Side-chain edits in a minibinder directed at a nuclear transport factor 2 family protein

The target was a nuclear transport factor 2 family protein from Hyphomicrobiales, possibly a single domain of it, with the sequence: MPDLSKRSTAEVLADHLRCRIAGEVEQDIERNYAPDVVVMTAKGMKKGHAAVRDFAKMLVGHVPPGYEFPMKLIEGPFAFIEWRAREPGRSVEDGADSFVVQDGKIVFQSIHYSLQETMPG

The starting design was a minibinder of 87 residues, with the sequence: DDEEEEEEDEAELRRLQRKIPEVLLAIIEAFRKNDDDDDDEEEIKATKELMEKYFKLEHEIRRVARRRRRRQRRRRDRRRRRRDRRR

Modelled complex:
Amino acid sequence: MPDLSKRSTAEVLADHLRCRIAGEVEQDIERNYAPDVVVMTAKGMKKGHAAVRDFAKMLVGHVPPGYEFPMKLIEGPFAFIEWRAREPGRSVEDGADSFVVQDGKIVFQSIHYSLQETMPG
Amino acid sequence: DDEEEEEEDEAELRRLQRKIPEVLLAIIEAFRKNDDDDDDEEEIKATKELMEKYFKLEHEIRRVARRRRRRQRRRRDRRRRRRDRRR
């Protein structure tokens, strides 16, 4: 069994994004999130795997499929991404997440985005 | 010149990114300390102020990182054009 606690910040981010693109929510949580992770959004903060799961479900319901990641930055334990998701009539152009990784697990994540809808002609 | 501007952007990004862990640690500690049933208005206000500080830093990181990426793309394009002309 690979020792997930030894992964670099870059390795954890890559695995998280793979899971996120593939829709593998439970695998993502098990592999990449600390049990006491803090998740921060514009609405506030929650903690724990249940919070991650609830947030992941909200993303699936609100965000178009087909993630793109035009920017990724990593410095020490900190990772930052910009992301987009597009479909006809709906898009997210301004997605942004920050992560803090400790011992091969995400201990903090912030995420915010705006859903944009095109008015049907 | 383009190389000096890229070095300044990289240094600015590193400086901004190093500030982030301190702010995030403060947010995590504030959230974990007394968030259960505590309706203390001052504690809620302090947490919101830390969140705002974090989002301002994030905005600056995005701005500088986008500028740096544009400059890197332009330099790569100039190198490609120069090689094409010498063939």
């Amino acid at each position: 069994m690979p020792d997930l606690s030894k992964r670099s910040t870059a390795e954890v981010l890559a695995d998280h994004l793979r899971c996120r693109i593939a829709g593998e929510v439970e695998q993502d949580i098990e592999r990449n999130y600390a049990p006491d992770v803090v998740v921060m959004t514009a609405k506030g903060m929650k903690k724990g795997h249940a919070a991650v799961r609830d947030f992941a479900k909200m993303l699936v319901g609100h965000v178009p499929p087909g993630y793109e990641f035009p920017m990724k930055l990593i410095e020490g334990p900190f990772a930052f991404i910009e992301w987009r998701a597009r479909e006809p009539g709906r898009s997210v152009e301004d997605g942004a997440d920050s992560f803090v990784v400790q011992d091969g697990k995400i201990v903090f994540q912030s995420i915010h985005y705006s859903l944009q809808e095109t008015m049907p002609g | 010149d383009d190389e000096e501007e890229e070095e300044e952007d990289e240094a600015e990004l590193r400086r901004l990114q190093r500030k982030i862990p301190e702010v995030l640690l403060a947010i995590i500690e504030a959230f974990r300390k007394n968030d259960d049933d505590d309706d203390d208005e001052e504690e809620i206000k302090a947490t919101k102020e830390l969140m705002e500080k974090y989002f301002k830093l994030e905005h600056e990181i995005r701005r500088v990182a986008r500028r740096r990426r544009r400059r890197q793309r332009r330099r790569r394009d100039r190198r490609r054009r120069r090689r094409d002309r010498r063939r």

The site lay mostly on the target's β-strands. It combined nonpolar residues, including M40, M45, F78, F80, V100 and F108, with polar S98, S110 and H112 and charged residues such as D36, K47, E75 and E82. The binder rested two helices against this surface. All structures and binding effects described here were predicted by computation, and none was measured. Each variant was made from the best design so far and compared with it.

The first variant, F31L, scored below the starting design and was discarded. In the binder's first helix, F31 had lain against V38, M45, K46 and K47 of the target, where a broad ring could cover both nonpolar side chains and the hydrocarbon stems of the lysines. With leucine, the complex could not be modelled with confidence. Leucine is also hydrophobic, so the loss of the ring's size or flat shape was a plausible cause.

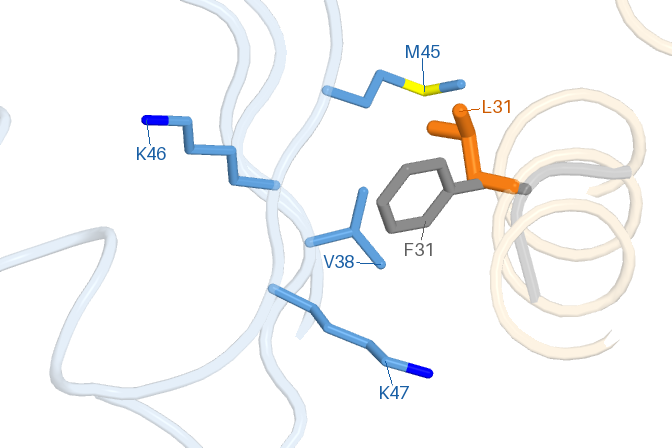
F31L laid onto the earlier design's pose beside target V38, M45, K46 and K47, with the old side chain in gray, the new one in orange and target residues in blue. The close-ups each come from a single predicted structure, whose polar contacts are dashed; the text counts only contacts that most of the models share.

The edit L24K was inferior by the score and was not kept. L24, also in the first helix, had nestled against the target's F78, V100 and F108. The lysine variant yielded no reliable pose, so its contacts were unknown. A charged amine on such a nonpolar patch would probably have to shed water without finding a partner to compensate.

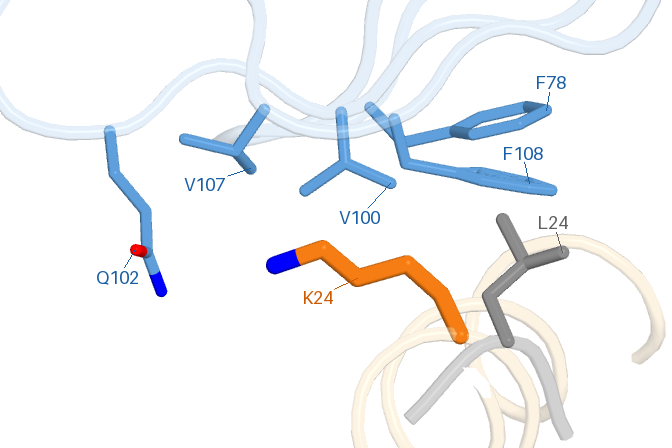
L24K with target residues F78, V100, Q102, V107 and F108.

With Y54F, in the second helix, the score was essentially unchanged, and tyrosine was retained. Y54 had packed against target M40, S98 and S110 and formed hydrogen bonds with the serines. Phenylalanine preserved the packing without those bonds, while the binder's E58 acquired a hydrogen bond to S98. Either the ring mattered more than its hydroxyl, or the new bond made up for the loss.

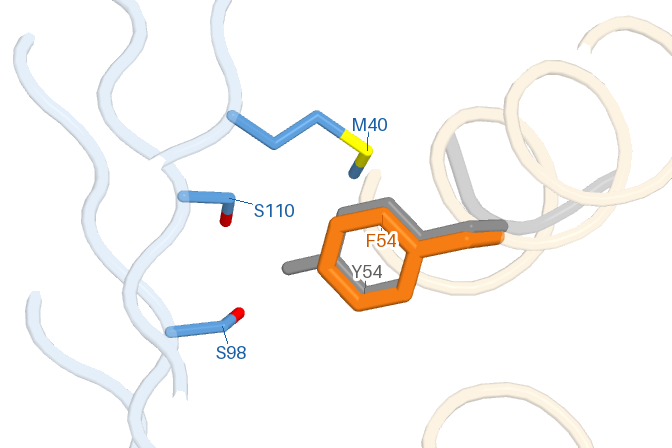
Y54F with target residues M40, S98 and S110.

When Q17K and R62N were introduced together, the modelled interaction became weaker, and neither was carried forward. Q17 of the first helix had touched the target's E75. R62 of the second had lain along target F80, E82 and A96, forming a salt bridge with E82 that the short, neutral asparagine could not reproduce. That loss was one possible explanation, but the variant's placement was uncertain and the effects of the two edits could not be separated.

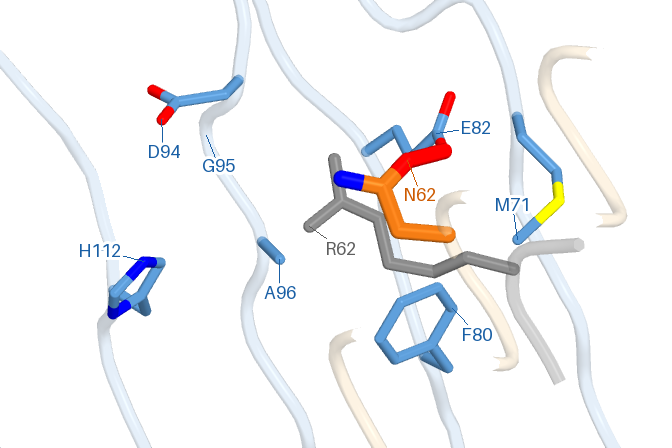
R62N with target residues M71, F80, E82, D94, G95, A96 and H112.

The variant I20V scored above the starting design and became the best design so far. Isoleucine and valine at this first-helix position both packed against the target's F78, so the smaller branched side chain was enough to reach the ring. Elsewhere, binder Y54 lost its contact with target M40 and its hydrogen bond to S110. These changes did not explain the gain.

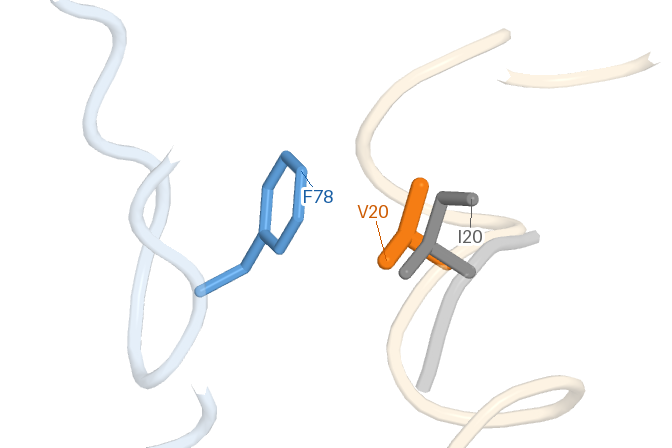
I20V with target residue F78.

F31V, made on this new background, weakened the predicted interaction and was dropped. Valine still touched the target's V38, M45 and K47 but no longer reached K46, and a new contact between binder M51 and target M45 evidently did not compensate. Together with F31L, this suggested that smaller aliphatic side chains covered this patch less well than an aromatic ring.

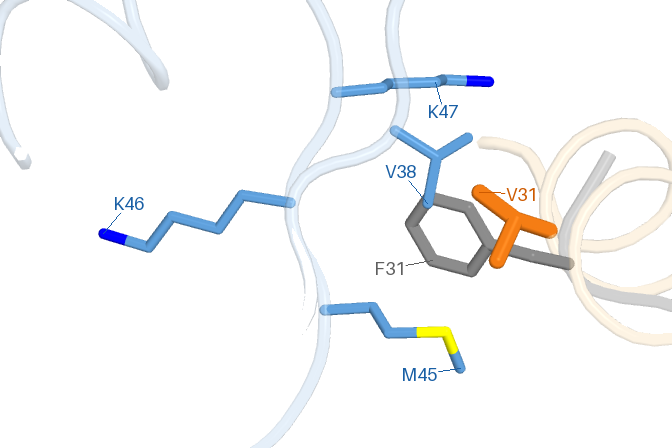
F31V with target residues V38, M45, K46 and K47.

The I27F variant scored below the best design so far, and isoleucine stayed. From the first helix, I27 had been in contact with the target's M40 and M45. No trustworthy arrangement of the two chains emerged with phenylalanine. Since both residues are nonpolar, the likelier difficulty was steric, with a rigid ring too large for the space beside the methionines.

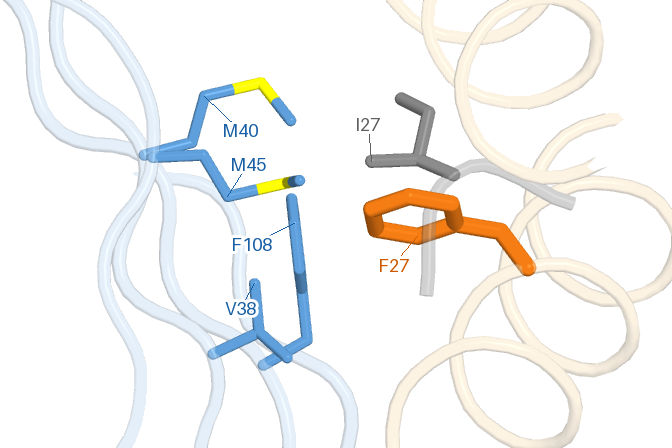
I27F with target residues V38, M40, M45 and F108.

Q17M proved superior by the score and was adopted alongside I20V. Glutamine had by then been touching target E75 and F78, and methionine kept these neighbours while also reaching L73. Its flexible, nonpolar side chain probably suited the leucine and the aromatic ring better than an amide did. Binder R14 also came to rest on target E75, binder I61 met F78, and binder D35 formed a salt bridge with K47, although binder I27 lost touch with M40. The benefit may therefore have extended beyond the edited position.

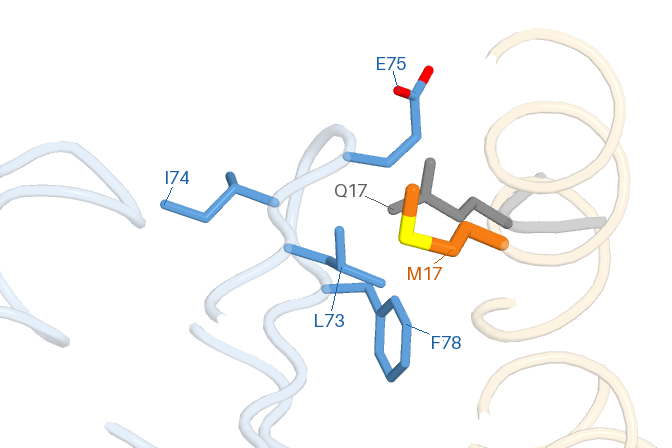
Q17M with target residues L73, I74, E75 and F78.

The edit E58D made the modelled interaction weaker and was rejected. In the second helix, E58 had packed on the target's F80 and formed a hydrogen bond with H112. Aspartate, which has the same charge but is one methylene shorter, only grazed F80 and S98. The binder's R62 and R66 also lost their salt bridges to target E82, and its R69 left M71. New contacts from binder R14 and M17 to target I74, and a restored bond from binder Y54 to S110, did not offset this. Reach, and not charge alone, appeared to matter at position 58.

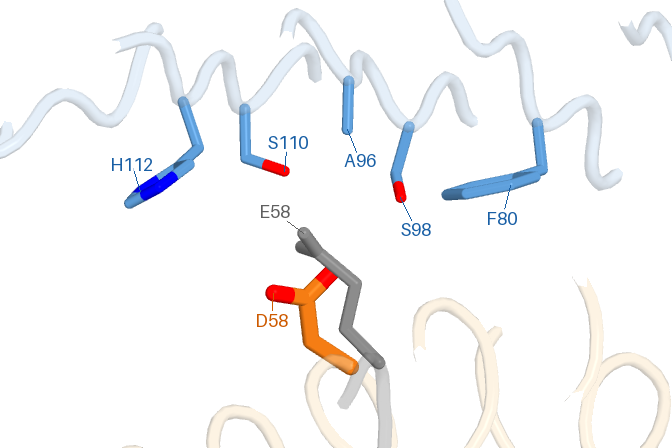
E58D with target residues F80, A96, S98, S110 and H112.

D35F scored about level with the best design so far and was not taken up. D35, in a binder loop, had formed a salt bridge with the target's K47, whereas phenylalanine merely brushed that lysine. The bridge thus seemed to contribute little, as is common for ion pairs exposed to water, and the ring found little to cover.

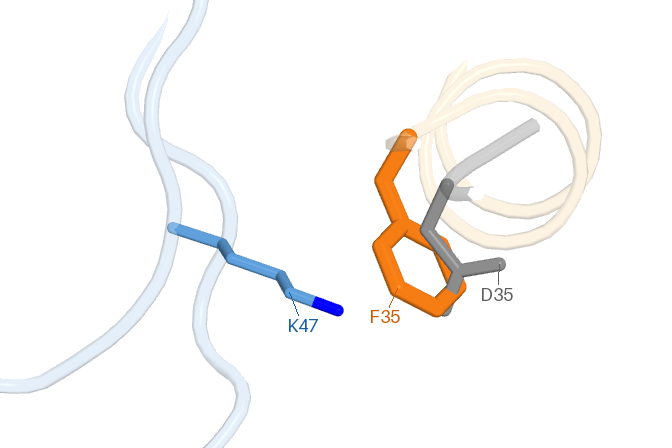
D35F with target residue K47.

With P21L, the predicted interaction grew stronger, and the edit joined I20V and Q17M. Proline in the first helix had touched only the target's P77. Leucine extended from there to F78 and V100, part of the nonpolar patch occupied by binder L24, and binder Y54 regained packing and a hydrogen bond with target S110. Fuller coverage of the patch was a likely reason for the gain. Leucine also supplies the backbone amide hydrogen that proline lacks, which may have steadied the helix.

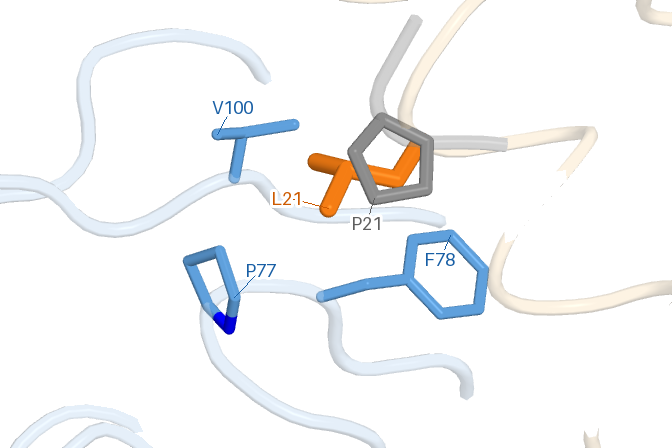
P21L with target residues P77, F78 and V100.

E58D was then tried on the design containing L21, where it scored far below the best design so far and was again rejected. Glutamate had packed against target F80 and H112 and bonded to the histidine, while aspartate kept only a faint contact with S98. Binder Y54 lost its packing and hydrogen bond with S98, and binder R62 no longer packed on E82. The binder gained salt bridges from R14 to target E75 and from R69 to E82, and its Y54 touched F108, but these were not enough. On both backgrounds, the shorter acid apparently failed to span the gap to H112 and unsettled its neighbours.

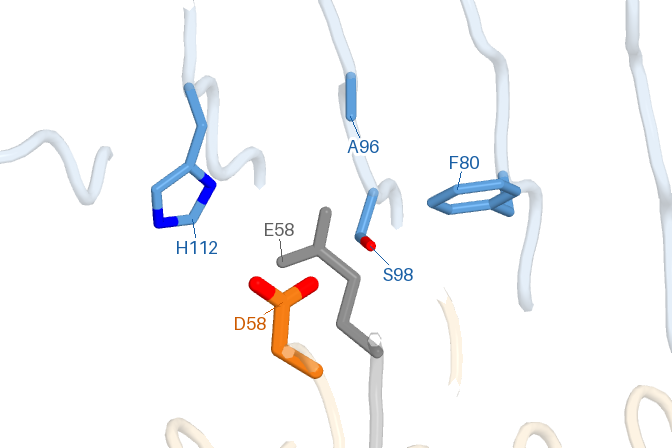
E58D with target residues F80, A96, S98 and H112.

The variant combining M51Q and I61L, both in the second helix, was superior by the score and became the best design so far. M51 had touched target M40, and glutamine, of similar length but polar at its tip, touched both M40 and M45. I61 had lain against target F78 and F80, and leucine, which branches farther from the backbone, reached L73 as well. Both edits broadened the packing, but neither was tried alone, so the gain could be assigned only to the pair.

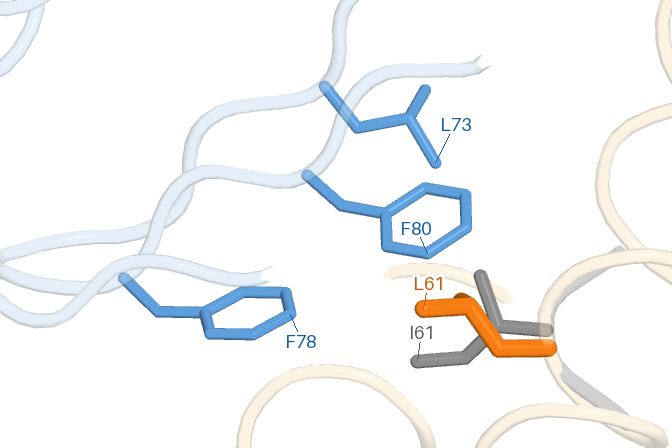
I61L with target residues L73, F78 and F80.

A26R left the score much as it was, and alanine was kept. Although this position lay in the first helix next to I27, neither alanine nor arginine made lasting contact with the target. The added length and charge presumably pointed into solvent.

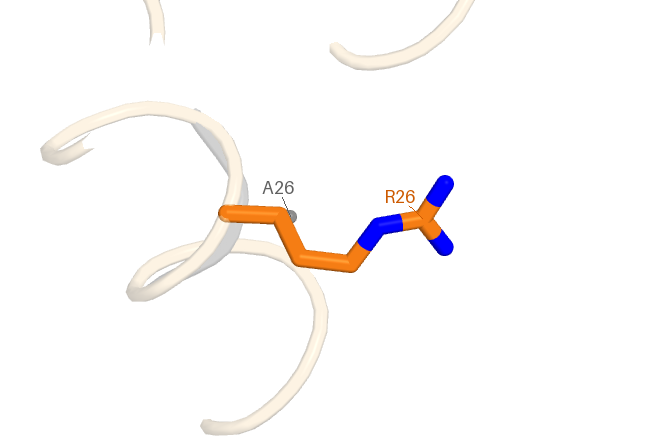
A26R, with no target residue close enough to be drawn.

D77R neither strengthened nor weakened the modelled interaction appreciably, and it was set aside. Neither side chain at this position in the second helix engaged the target consistently, which probably explained why even a reversal of charge was tolerated.

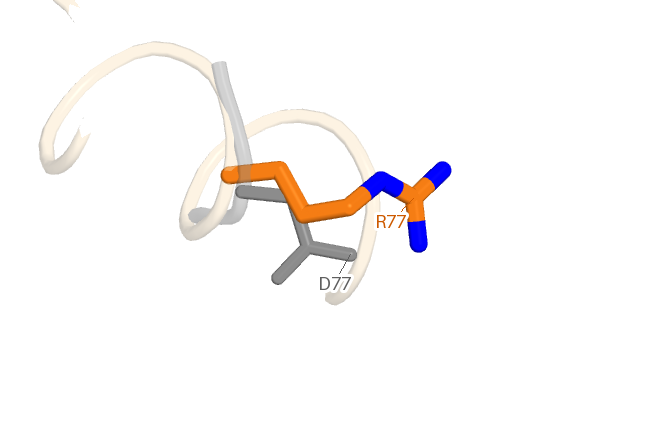
D77R, with no target residue close enough to be drawn.

The R87Q variant scored about the same as the best design so far and was not retained. Residue 87 ended the binder's C-terminal loop and had no stable partner on the target as either arginine or glutamine, so there was no persistent interaction to lose.

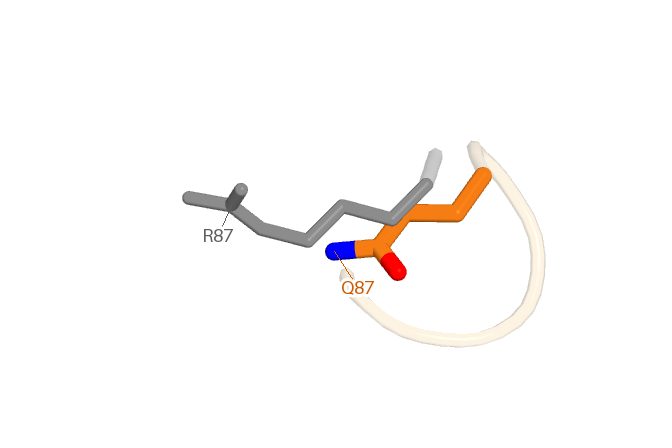
R87Q, with no target residue close enough to be drawn.

The best design overall carried Q17M, I20V, P21L, M51Q and I61L. It scored far above the starting design, its interface was predicted with confidence, and its sequence was: DDEEEEEEDEAELRRLMRKVLEVLLAIIEAFRKNDDDDDDEEEIKATKELQEKYFKLEHELRRVARRRRRRQRRRRDRRRRRRDRRR

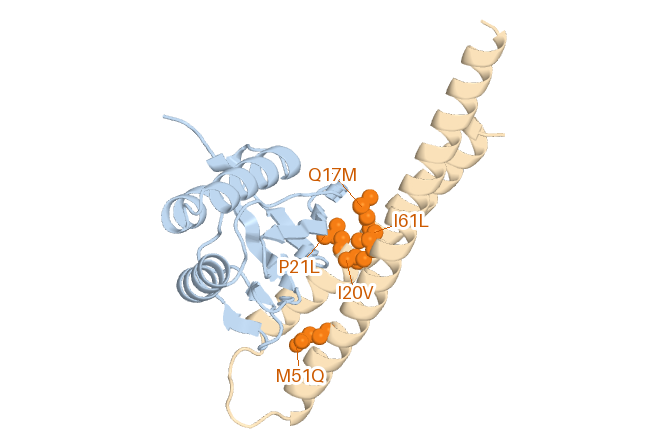
The whole final complex, with the target in pale blue, the binder in pale orange and the side chains that differ from the start as orange spheres.

For this target, the predictions favored continuous nonpolar coverage of the strands by side chains of well-matched size. In the binder's first helix, this meant methionine at 17, valine at 20 and leucines at 21 and 24, spread over target L73, P77, F78, V100 and F108. It also meant a compact isoleucine at 27 beside target M40 and M45, and an aromatic ring at 31 over V38, M45, K46 and K47. In the second helix, they favored a glutamate at 58 long enough to reach target H112, and, as a pair, glutamine at 51 and leucine at 61. Either tyrosine or phenylalanine served at 54, against target S98 and S110. Binder arginines faced the target's acidic residues, R14 and R18 at E75, R32 at D36, and R62 and R66 at E82, although none was tested alone.

The predictions argued against a charge at binder position 24, a bulky ring at 27, smaller aliphatic residues at 31, a shorter acid at 58, proline in place of leucine at 21, and the combination of lysine at 17 with asparagine at 62. Edits at the loop position 35, and away from the interface at 26, 77 and 87, offered no predicted advantage.